Binder design against an Alteromonas death-on-curing family toxin

The target is a type II toxin-antitoxin system death-on-curing family toxin from Alteromonas.

Target sequence: MEEVEGIRYLDVDDIIECNKKALAVTPLESFAILDRGKLESAQARPSRLRYYEQCEDVFYLAAAVFISINKAHAFENANKRTGFLASQIFLQINGYHFQPMIEDAIDIAVKVASGDEEHNNEFLLSSWFKAFSNLNEDYESSEQQGVRTLTVPK

Starting minibinder, 65 residues: LSDKPPSEWTPEDRREHREAQRRAFKGVKGNEKREKIIMKALQTGDVEDVPEDLREVLYEVARFL

The two are predicted to dock like this:
């Protein structure tokens, strides 16, 4: 995991660990990296999106994590689940607890992986991430109500 | 079994996915406590706290996510 200008990112090893955690739930599914180049490209997408679009919205960047991993299909198994875990961990390491409904997560992941143009848009999916995320009170108390108006850490 | 990308699914693959998802949620749908247990296990990868009677359900649900 790396921090760049106040935002924390998963590295390639973190994404691989997400895939291995997903496979722990389904022990009959084997671990393999089918295309390391696609994995490296998917890992780089959120930080490149921030650099080129000057976006500091963690929900927009979480959507980039979700979409890029899901579309890359870099693993033999659990690619959708890996995208889901990685986006959840990305939000968690940036101070948010993401709690979607299971069926919605499955439907959205399938649509992203199938190339649905509407669901391959970080802007549209960021609203879903934002709607089901709350500030994690166990995260460093970087925001307080009534004293100052703060966005989550910048 | 390989995790074929949905973009490569035939119409039969999509049909099988919908039916398998329906079966997997049969024991979870409408049970808020069970849904929370399954979601937590999916989000953490920790299966230690999953009741034995939910482990097969968790496995089936996880395969569709």
């Amino acid at each position: 995991m790396e921090e760049v200008e106040g935002i924390r990112y998963l590295d390639v090893d973190d994404i691989i660990e997400c895939n291995k955690k997903a496979l722990a739930v389904t022990p009959l599914e084997s671990f393999a990296i089918l295309d390391r180049g696609k994995l490296e490209s998917a890992q780089a997408r959120p930080s490149r999106l921030r650099y080129y679009e000057q976006c500091e919205d963690v929900f927009y960047l979480a959507a980039a994590v979700f979409i890029s991993i899901n579309k890359a299909h870099a693993f033999e198994n659990a690619n959708k689940r890996t995208g889901f875990l990685a986006s959840q961990i990305f939000l968690q390491i940036n101070g948010y607890h993401f709690q979607p409904m299971i069926e919605d997560a499955i439907d959205i992941a399938v649509k992203v992986a199938s190339g649905d143009e509407e669901h391959n848009n970080e802007f549209l999916l960021s609203s879903w991430f934002k709607a089901f995320s709350n500030l994690n009170e166990d995260y460093e108390s970087s925001e307080q109500q009534g004293v100052r108006t703060l966005t989550v850490p910048k | 079994l390989s995790d074929k990308p949905p973009s490569e699914w035939t119409p039969e693959d999509r049909r099988e996915h919908r039916e398998a998802q329906r079966r997997a949620f049969k024991g979870v749908k409408g049970n808020e406590k069970r849904e929370k247990i399954i979601m937590k296990a999916l989000q953490t990868g920790d299966v230690e706290d999953v009741p034995e009677d939910l482990r097969e359900v968790l496995y089936e649900v996880a395969r569709f996510l």

All structures and binding effects here are computed, and none is measured.

1. The first mutant is F25H, in the binder's first helix, where the phenylalanine rests against target I102, E103 and I106. Going by the prediction, F25H seems not to matter for binding. The histidine keeps E103 and I106, gives up I102 and hydrogen bonds to target D107. Nearby binder residues Q21, A24 and V28 gain contacts while P6, S7 and W9 lose some, so the effects may cancel. The starting design remains the incumbent.

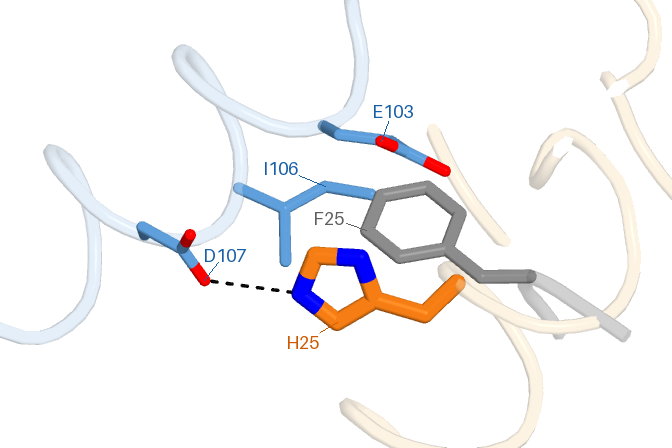
F25H with the old binder laid onto the new pose, showing the old side chain in gray, the new one in orange and target E103, I106 and D107 in blue. Throughout, dashed lines are the polar contacts of just the one model drawn; the text counts only contacts that most of the models share.

2. Q21K changes a first-helix glutamine that only grazes target E103, I106 and D107. The way I read the model, Q21K is a gain for binding. The lysine forms a salt bridge with D107. A long, positively charged side chain probably suits this acidic stretch better than a neutral amide does. The mutant becomes the incumbent.

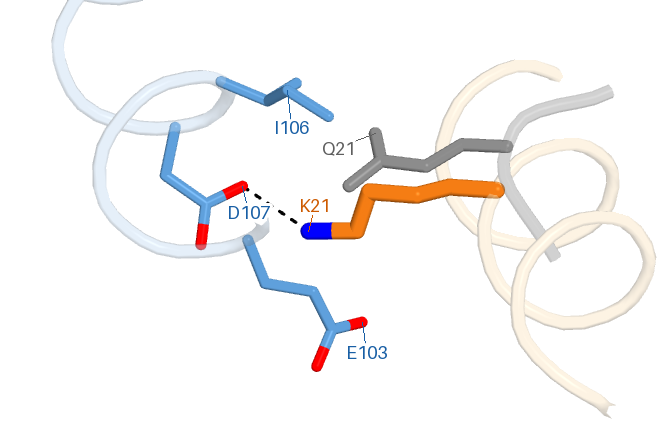
Q21K beside target E103, I106 and D107.

3. D3N removes a negative charge from the binder's N-terminal loop, where the aspartate has no lasting contact with the target. According to the structural model, D3N leaves binding unaffected. The asparagine finds no regular partner either, which likely explains the indifference, and the change is dropped.

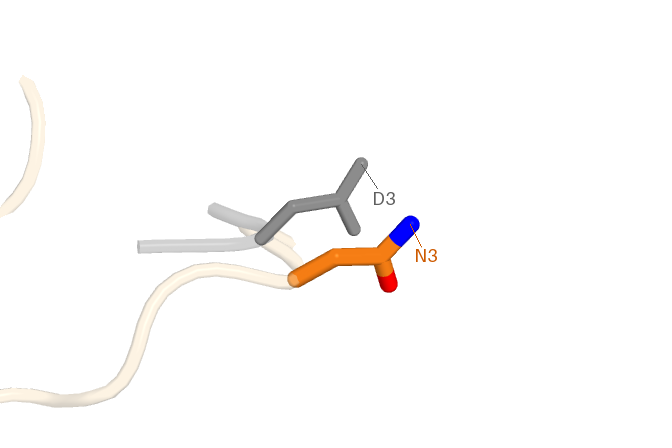
D3N, with no target residue close enough to draw.

4. Q43A trims a glutamine in the second helix that lies against target F84 and Q88 and hydrogen bonds to Q99 and the backbone of F98. The Q43A change is predicted to hurt binding. Alanine only brushes the target's K21, L85 and Q88. A methyl group has neither the reach nor the hydrogen bonding ability of glutamine, which plausibly accounts for the loss. Q43 stays.

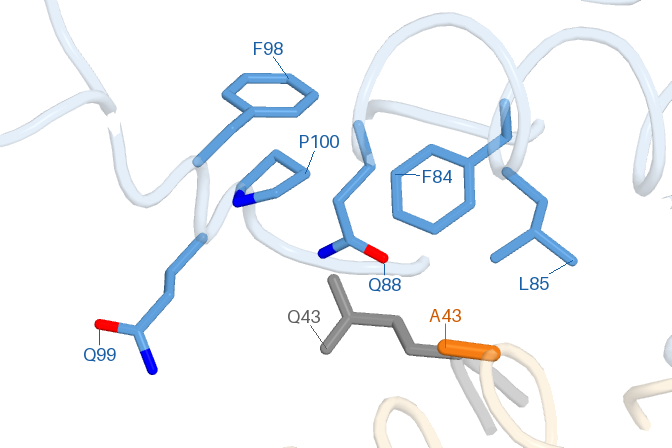
Q43A with target F84, L85, Q88, F98, Q99 and P100.

5. M39A shortens a second-helix methionine nestled against target F84, P100 and I102. After M39A, the binder is expected to match the incumbent in affinity. Alanine retains only the contact with I102. The methionine's extra reach apparently adds little, a reminder that a residue can sit in the interface without carrying it. The incumbent keeps M39.

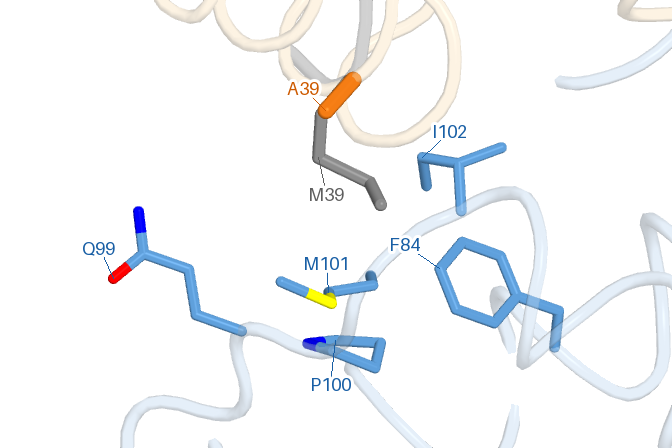
M39A with target F84, Q99, P100, M101 and I102.

6. P6S replaces a proline in the N-terminal loop that sits against target V110, A113 and S114. In the computed comparison, P6S seems to hurt binding. Serine holds no consistent contact with the target. Proline offers both a nonpolar ring and a restrained backbone, and losing either could loosen this loop. P6 is retained.

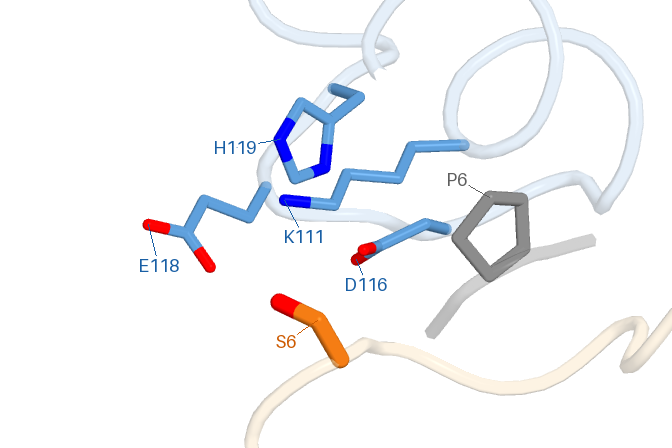
P6S with the old binder laid onto the new pose, alongside target K111, D116, E118 and H119.

7. I38Q puts an amide in place of a second-helix isoleucine that touches target I102. As I see it, I38Q is a large loss for predicted binding. The mutant cannot be placed on the target with confidence, so its contacts are unknown. My guess is that a polar group is a poor partner for the hydrocarbon side chain of I102. The change is discarded.

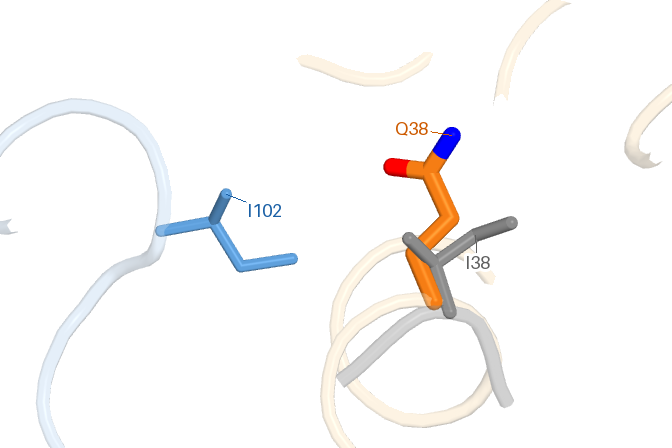
I38Q next to target I102.

8. L58P falls in the third helix, where the leucine leans on target V25. According to the structural model, L58P decreases binding to the target. No reliable bound arrangement emerges, so any explanation rests on general chemistry. Proline lacks the backbone NH that a helix uses for hydrogen bonding, and it may distort this helix as well as remove the leucine's contact. L58 stays.

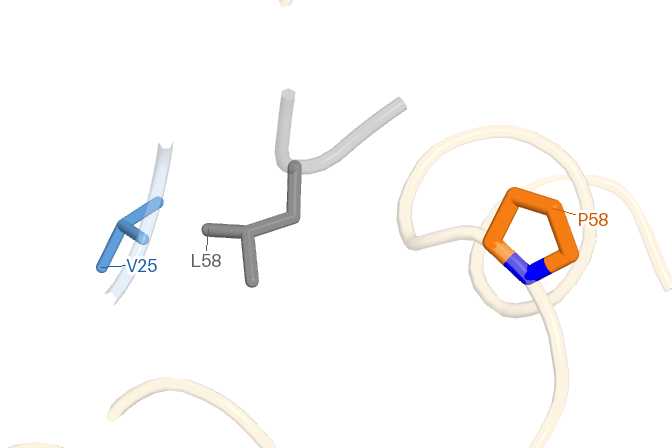
L58P with the mutant laid onto the earlier design's pose, beside target V25.

9. F64L exchanges an aromatic side chain for an aliphatic one at the end of the third helix, where phenylalanine meets target I106. The F64L change helps predicted binding a great deal. Leucine still meets I106, and binder D3 now touches target N77, hydrogen bonds to N79 and uses its backbone to bond to H73. The smaller side chain may let the whole binder settle more favorably, though the local contact alone does not explain the gain. The incumbent now carries Q21K and F64L.

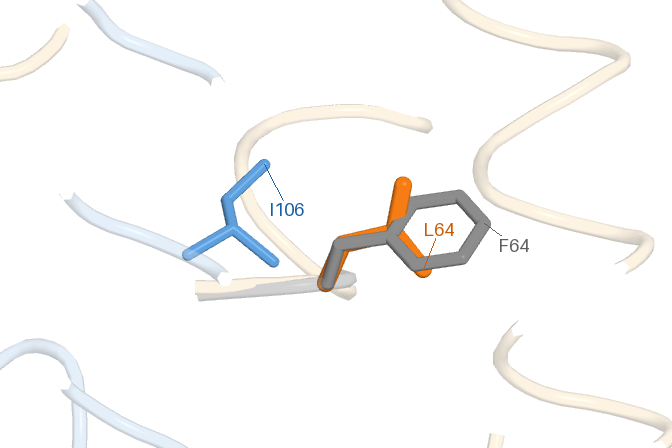
F64L next to target I106.

10. F25Y adds a hydroxyl to the first-helix ring that lies against target I102, E103 and I106. After F25Y, the binder is expected to show a large loss in affinity relative to the incumbent. Tyrosine keeps I102 and E103, while I106 is now touched by binder K21 instead. That modest shift does not explain the loss, but perhaps the longer, rigid side chain fits awkwardly. The change is not kept.

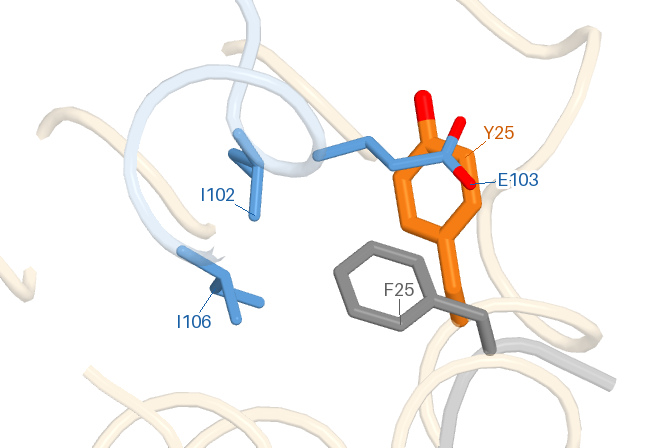
F25Y with target I102, E103 and I106.

11. L42A cuts back a second-helix leucine that makes only glancing contact with target L85 and I102. Judging by the prediction, L42A seems to hurt binding badly. Alanine still skims I102, but binder I38 loses its contact with that residue and binder V61 gains one. I suspect that L42 supports the arrangement of the binder's helices and so positions its neighbors. The leucine stays.

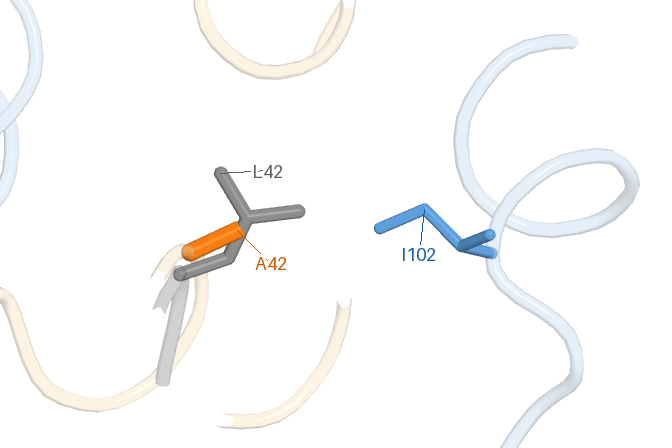
L42A near target I102.

12. L65I alters the binder's C-terminal residue, which fits against target R81, F84, A105 and I106 and shares a backbone-to-backbone hydrogen bond with R81. My reading of the model is that L65I is a large loss for binding. Isoleucine loses A105 and the hydrogen bond, and binder D3 lets go of target H73, N77 and N79, although binder K21 picks up I106. The two side chains are isomers, so shape is the likely issue, with isoleucine branching closer to the backbone. L65 is retained.

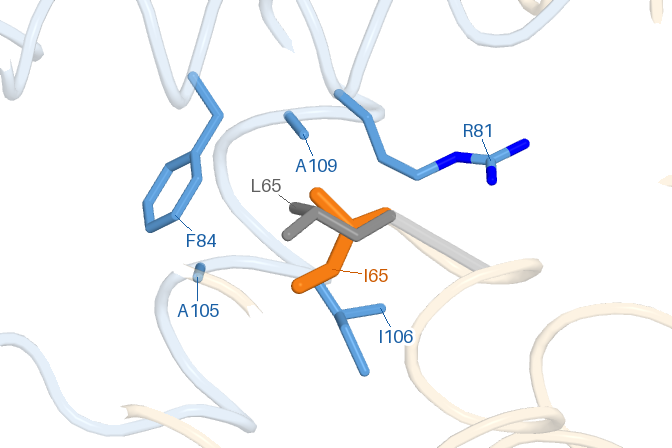
L65I with target R81, F84, A105, I106 and A109.

13. L65K puts a flexible, charged side chain in place of the same leucine, amid target R81, F84, A105 and I106. According to the structural model, L65K sharply decreases binding. The complex is too uncertain for new contacts to be read. Lysine would presumably bring its charge into largely nonpolar surroundings and close to the positive R81. The incumbent is unchanged.

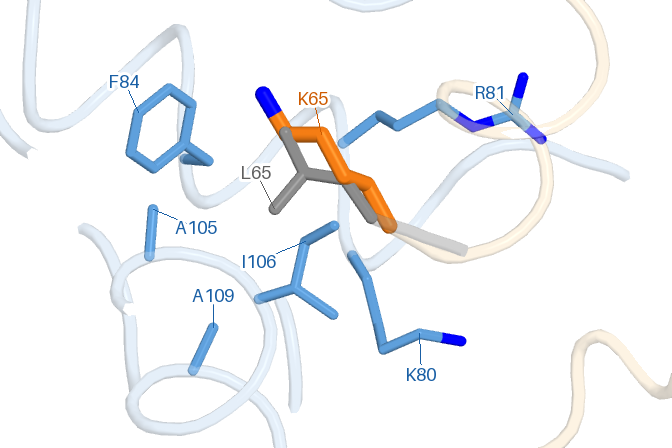
L65K with target K80, R81, F84, A105, I106 and A109.

14. F25M swaps the ring touching target I102, E103 and I106 for an unbranched, sulfur-containing chain. The F25M change is predicted to help binding. Methionine keeps I102 and E103, binder K21 takes up I106, and binder E35 now touches target M101 and hydrogen bonds to the backbone of I102. Tyrosine produces the same handover of I106, so the likelier benefit is a pliable side chain that lets E35 approach. F25M joins Q21K and F64L in the incumbent.

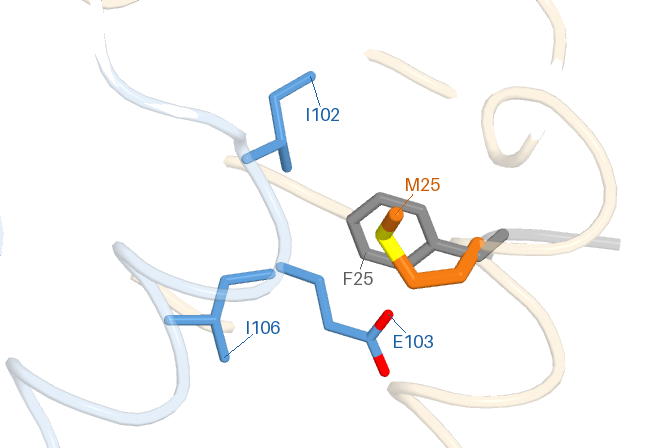
F25M with target I102, E103 and I106.

15. D3N is now made on this incumbent, whose loop aspartate lies just within reach of target H73 and N77. After D3N, predicted affinity is on a par with the incumbent's. The asparagine hydrogen bonds to N77, while binder H17 loses contact with target V110. These may offset each other, or a hydrogen bond from a flexible end may simply be worth little. D3 stays.

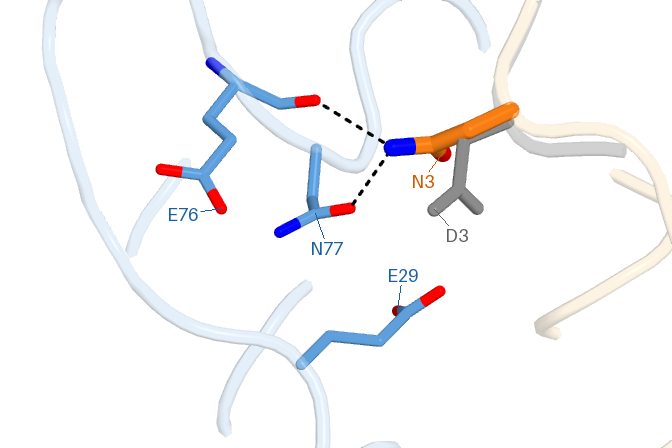
D3N with target E29, E76 and N77.

16. Q43A also returns. Here the glutamine contacts target F84 and Q88, hydrogen bonds to the backbone of F98 and bonds to Q88 through its own backbone. On the computed evidence, Q43A seems to hurt binding. Alanine makes only faint contact with the target's K21, L85 and Q88, and binder H17 comes away from target V110. A loss in both backgrounds suggests that the glutamine's interactions matter, and it is kept.

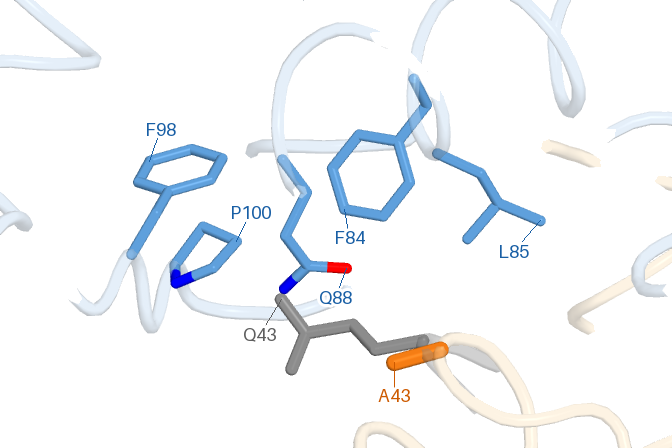
Q43A with target F84, L85, Q88, F98 and P100.

17. K29R changes a lysine in the loop after the first helix, where it forms a salt bridge with target E103. The way I see the prediction, K29R is a non-event for binding. Arginine makes the same salt bridge, so either positive group appears to serve. The incumbent keeps K29.

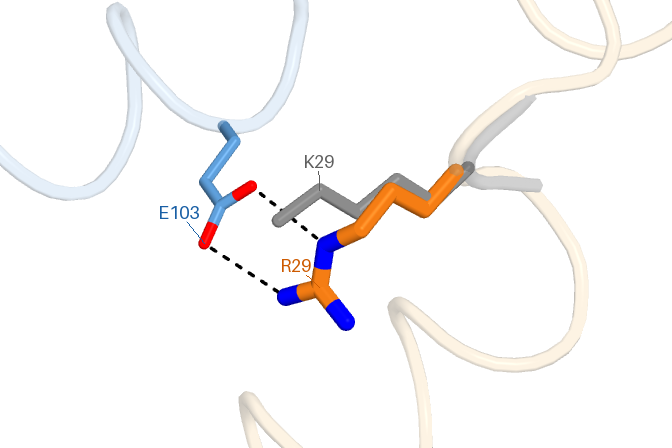
K29R beside target E103.

18. E19R reverses the charge of a first-helix glutamate that has no persistent target contact. According to the structural model, E19R leaves binding about where it is. Arginine does not engage the target either. Added positive charge probably needs an acidic partner within reach, as binder K21 has. The change is dropped.

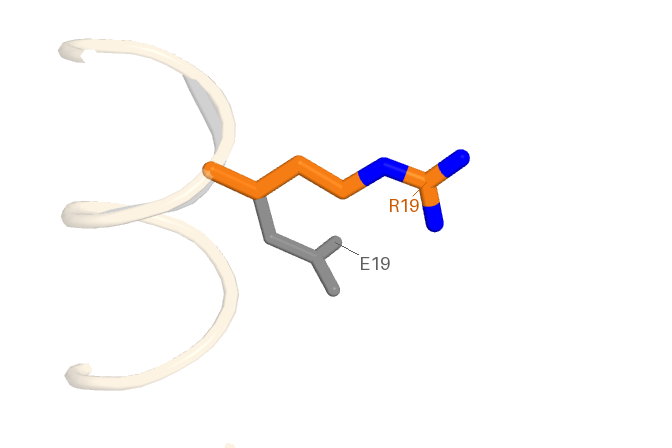
E19R, with no target residue near enough to show.

19. M25E puts a carboxylate in place of the first-helix methionine resting on target I102 and E103. The M25E change is predicted to hurt binding severely. Glutamate loses I102, which binder V28 now touches, and sits close to the negative E103. Binder P5, P6 and S7 also lose their respective contacts with target H73, K80 and S114. Charge repulsion and lost nonpolar contact are the likely causes, and M25 stays.

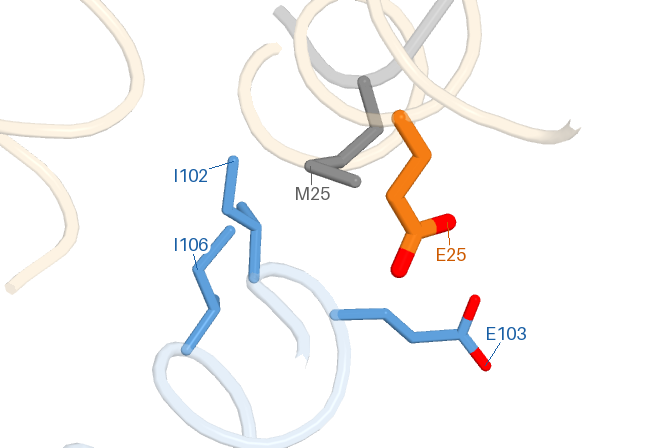
M25E with target I102, E103 and I106.

The best design overall carries Q21K, F25M and F64L. It is predicted to bind far better than the starting design, and its interface is modelled with confidence.

Final sequence: LSDKPPSEWTPEDRREHREAKRRAMKGVKGNEKREKIIMKALQTGDVEDVPEDLREVLYEVARLL

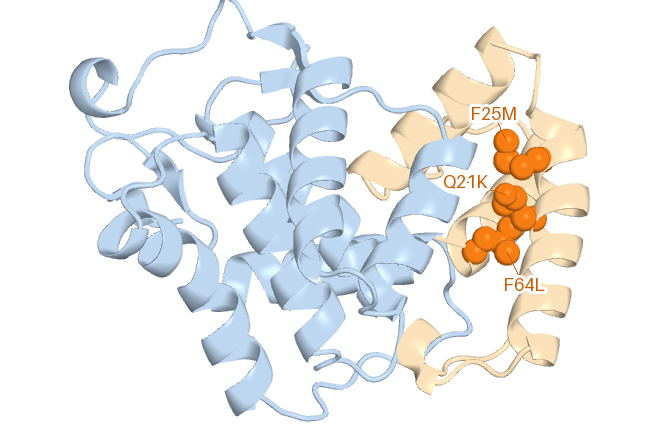
The whole final complex, with the target in pale blue, the binder in pale orange and the side chains that differ from the start as orange spheres.

The predictions favor a binder that covers target I102 and I106 with well-fitted nonpolar side chains and meets the neighboring E103 and D107 with positive charge. On the binder, that means lysine at 21, which bridges to both acids in the final model, and either lysine or arginine at 29. Position 25 does best with methionine. Histidine there matches phenylalanine in the starting design, while tyrosine and glutamate are strongly disfavored in later ones. Position 38 favors isoleucine over glutamine, and position 64 favors leucine over phenylalanine.

Around target R81, F84, Q88 and F98, the predictions favor leucine at binder position 65, where even its isomer fares much worse, and a hydrogen bonding glutamine at 43. They also favor keeping binder P6 against target V110, A113 and S114, binder L58 against target V25, and binder L42 despite its slight direct contact. Positions 3, 19 and 39 tolerate the changes tried, with no predicted gain. What the models advise against is negative charge beside target E103, polar replacements at binder positions 6, 38 and 65, proline within the third helix, and trimming positions 42 or 43 to alanine.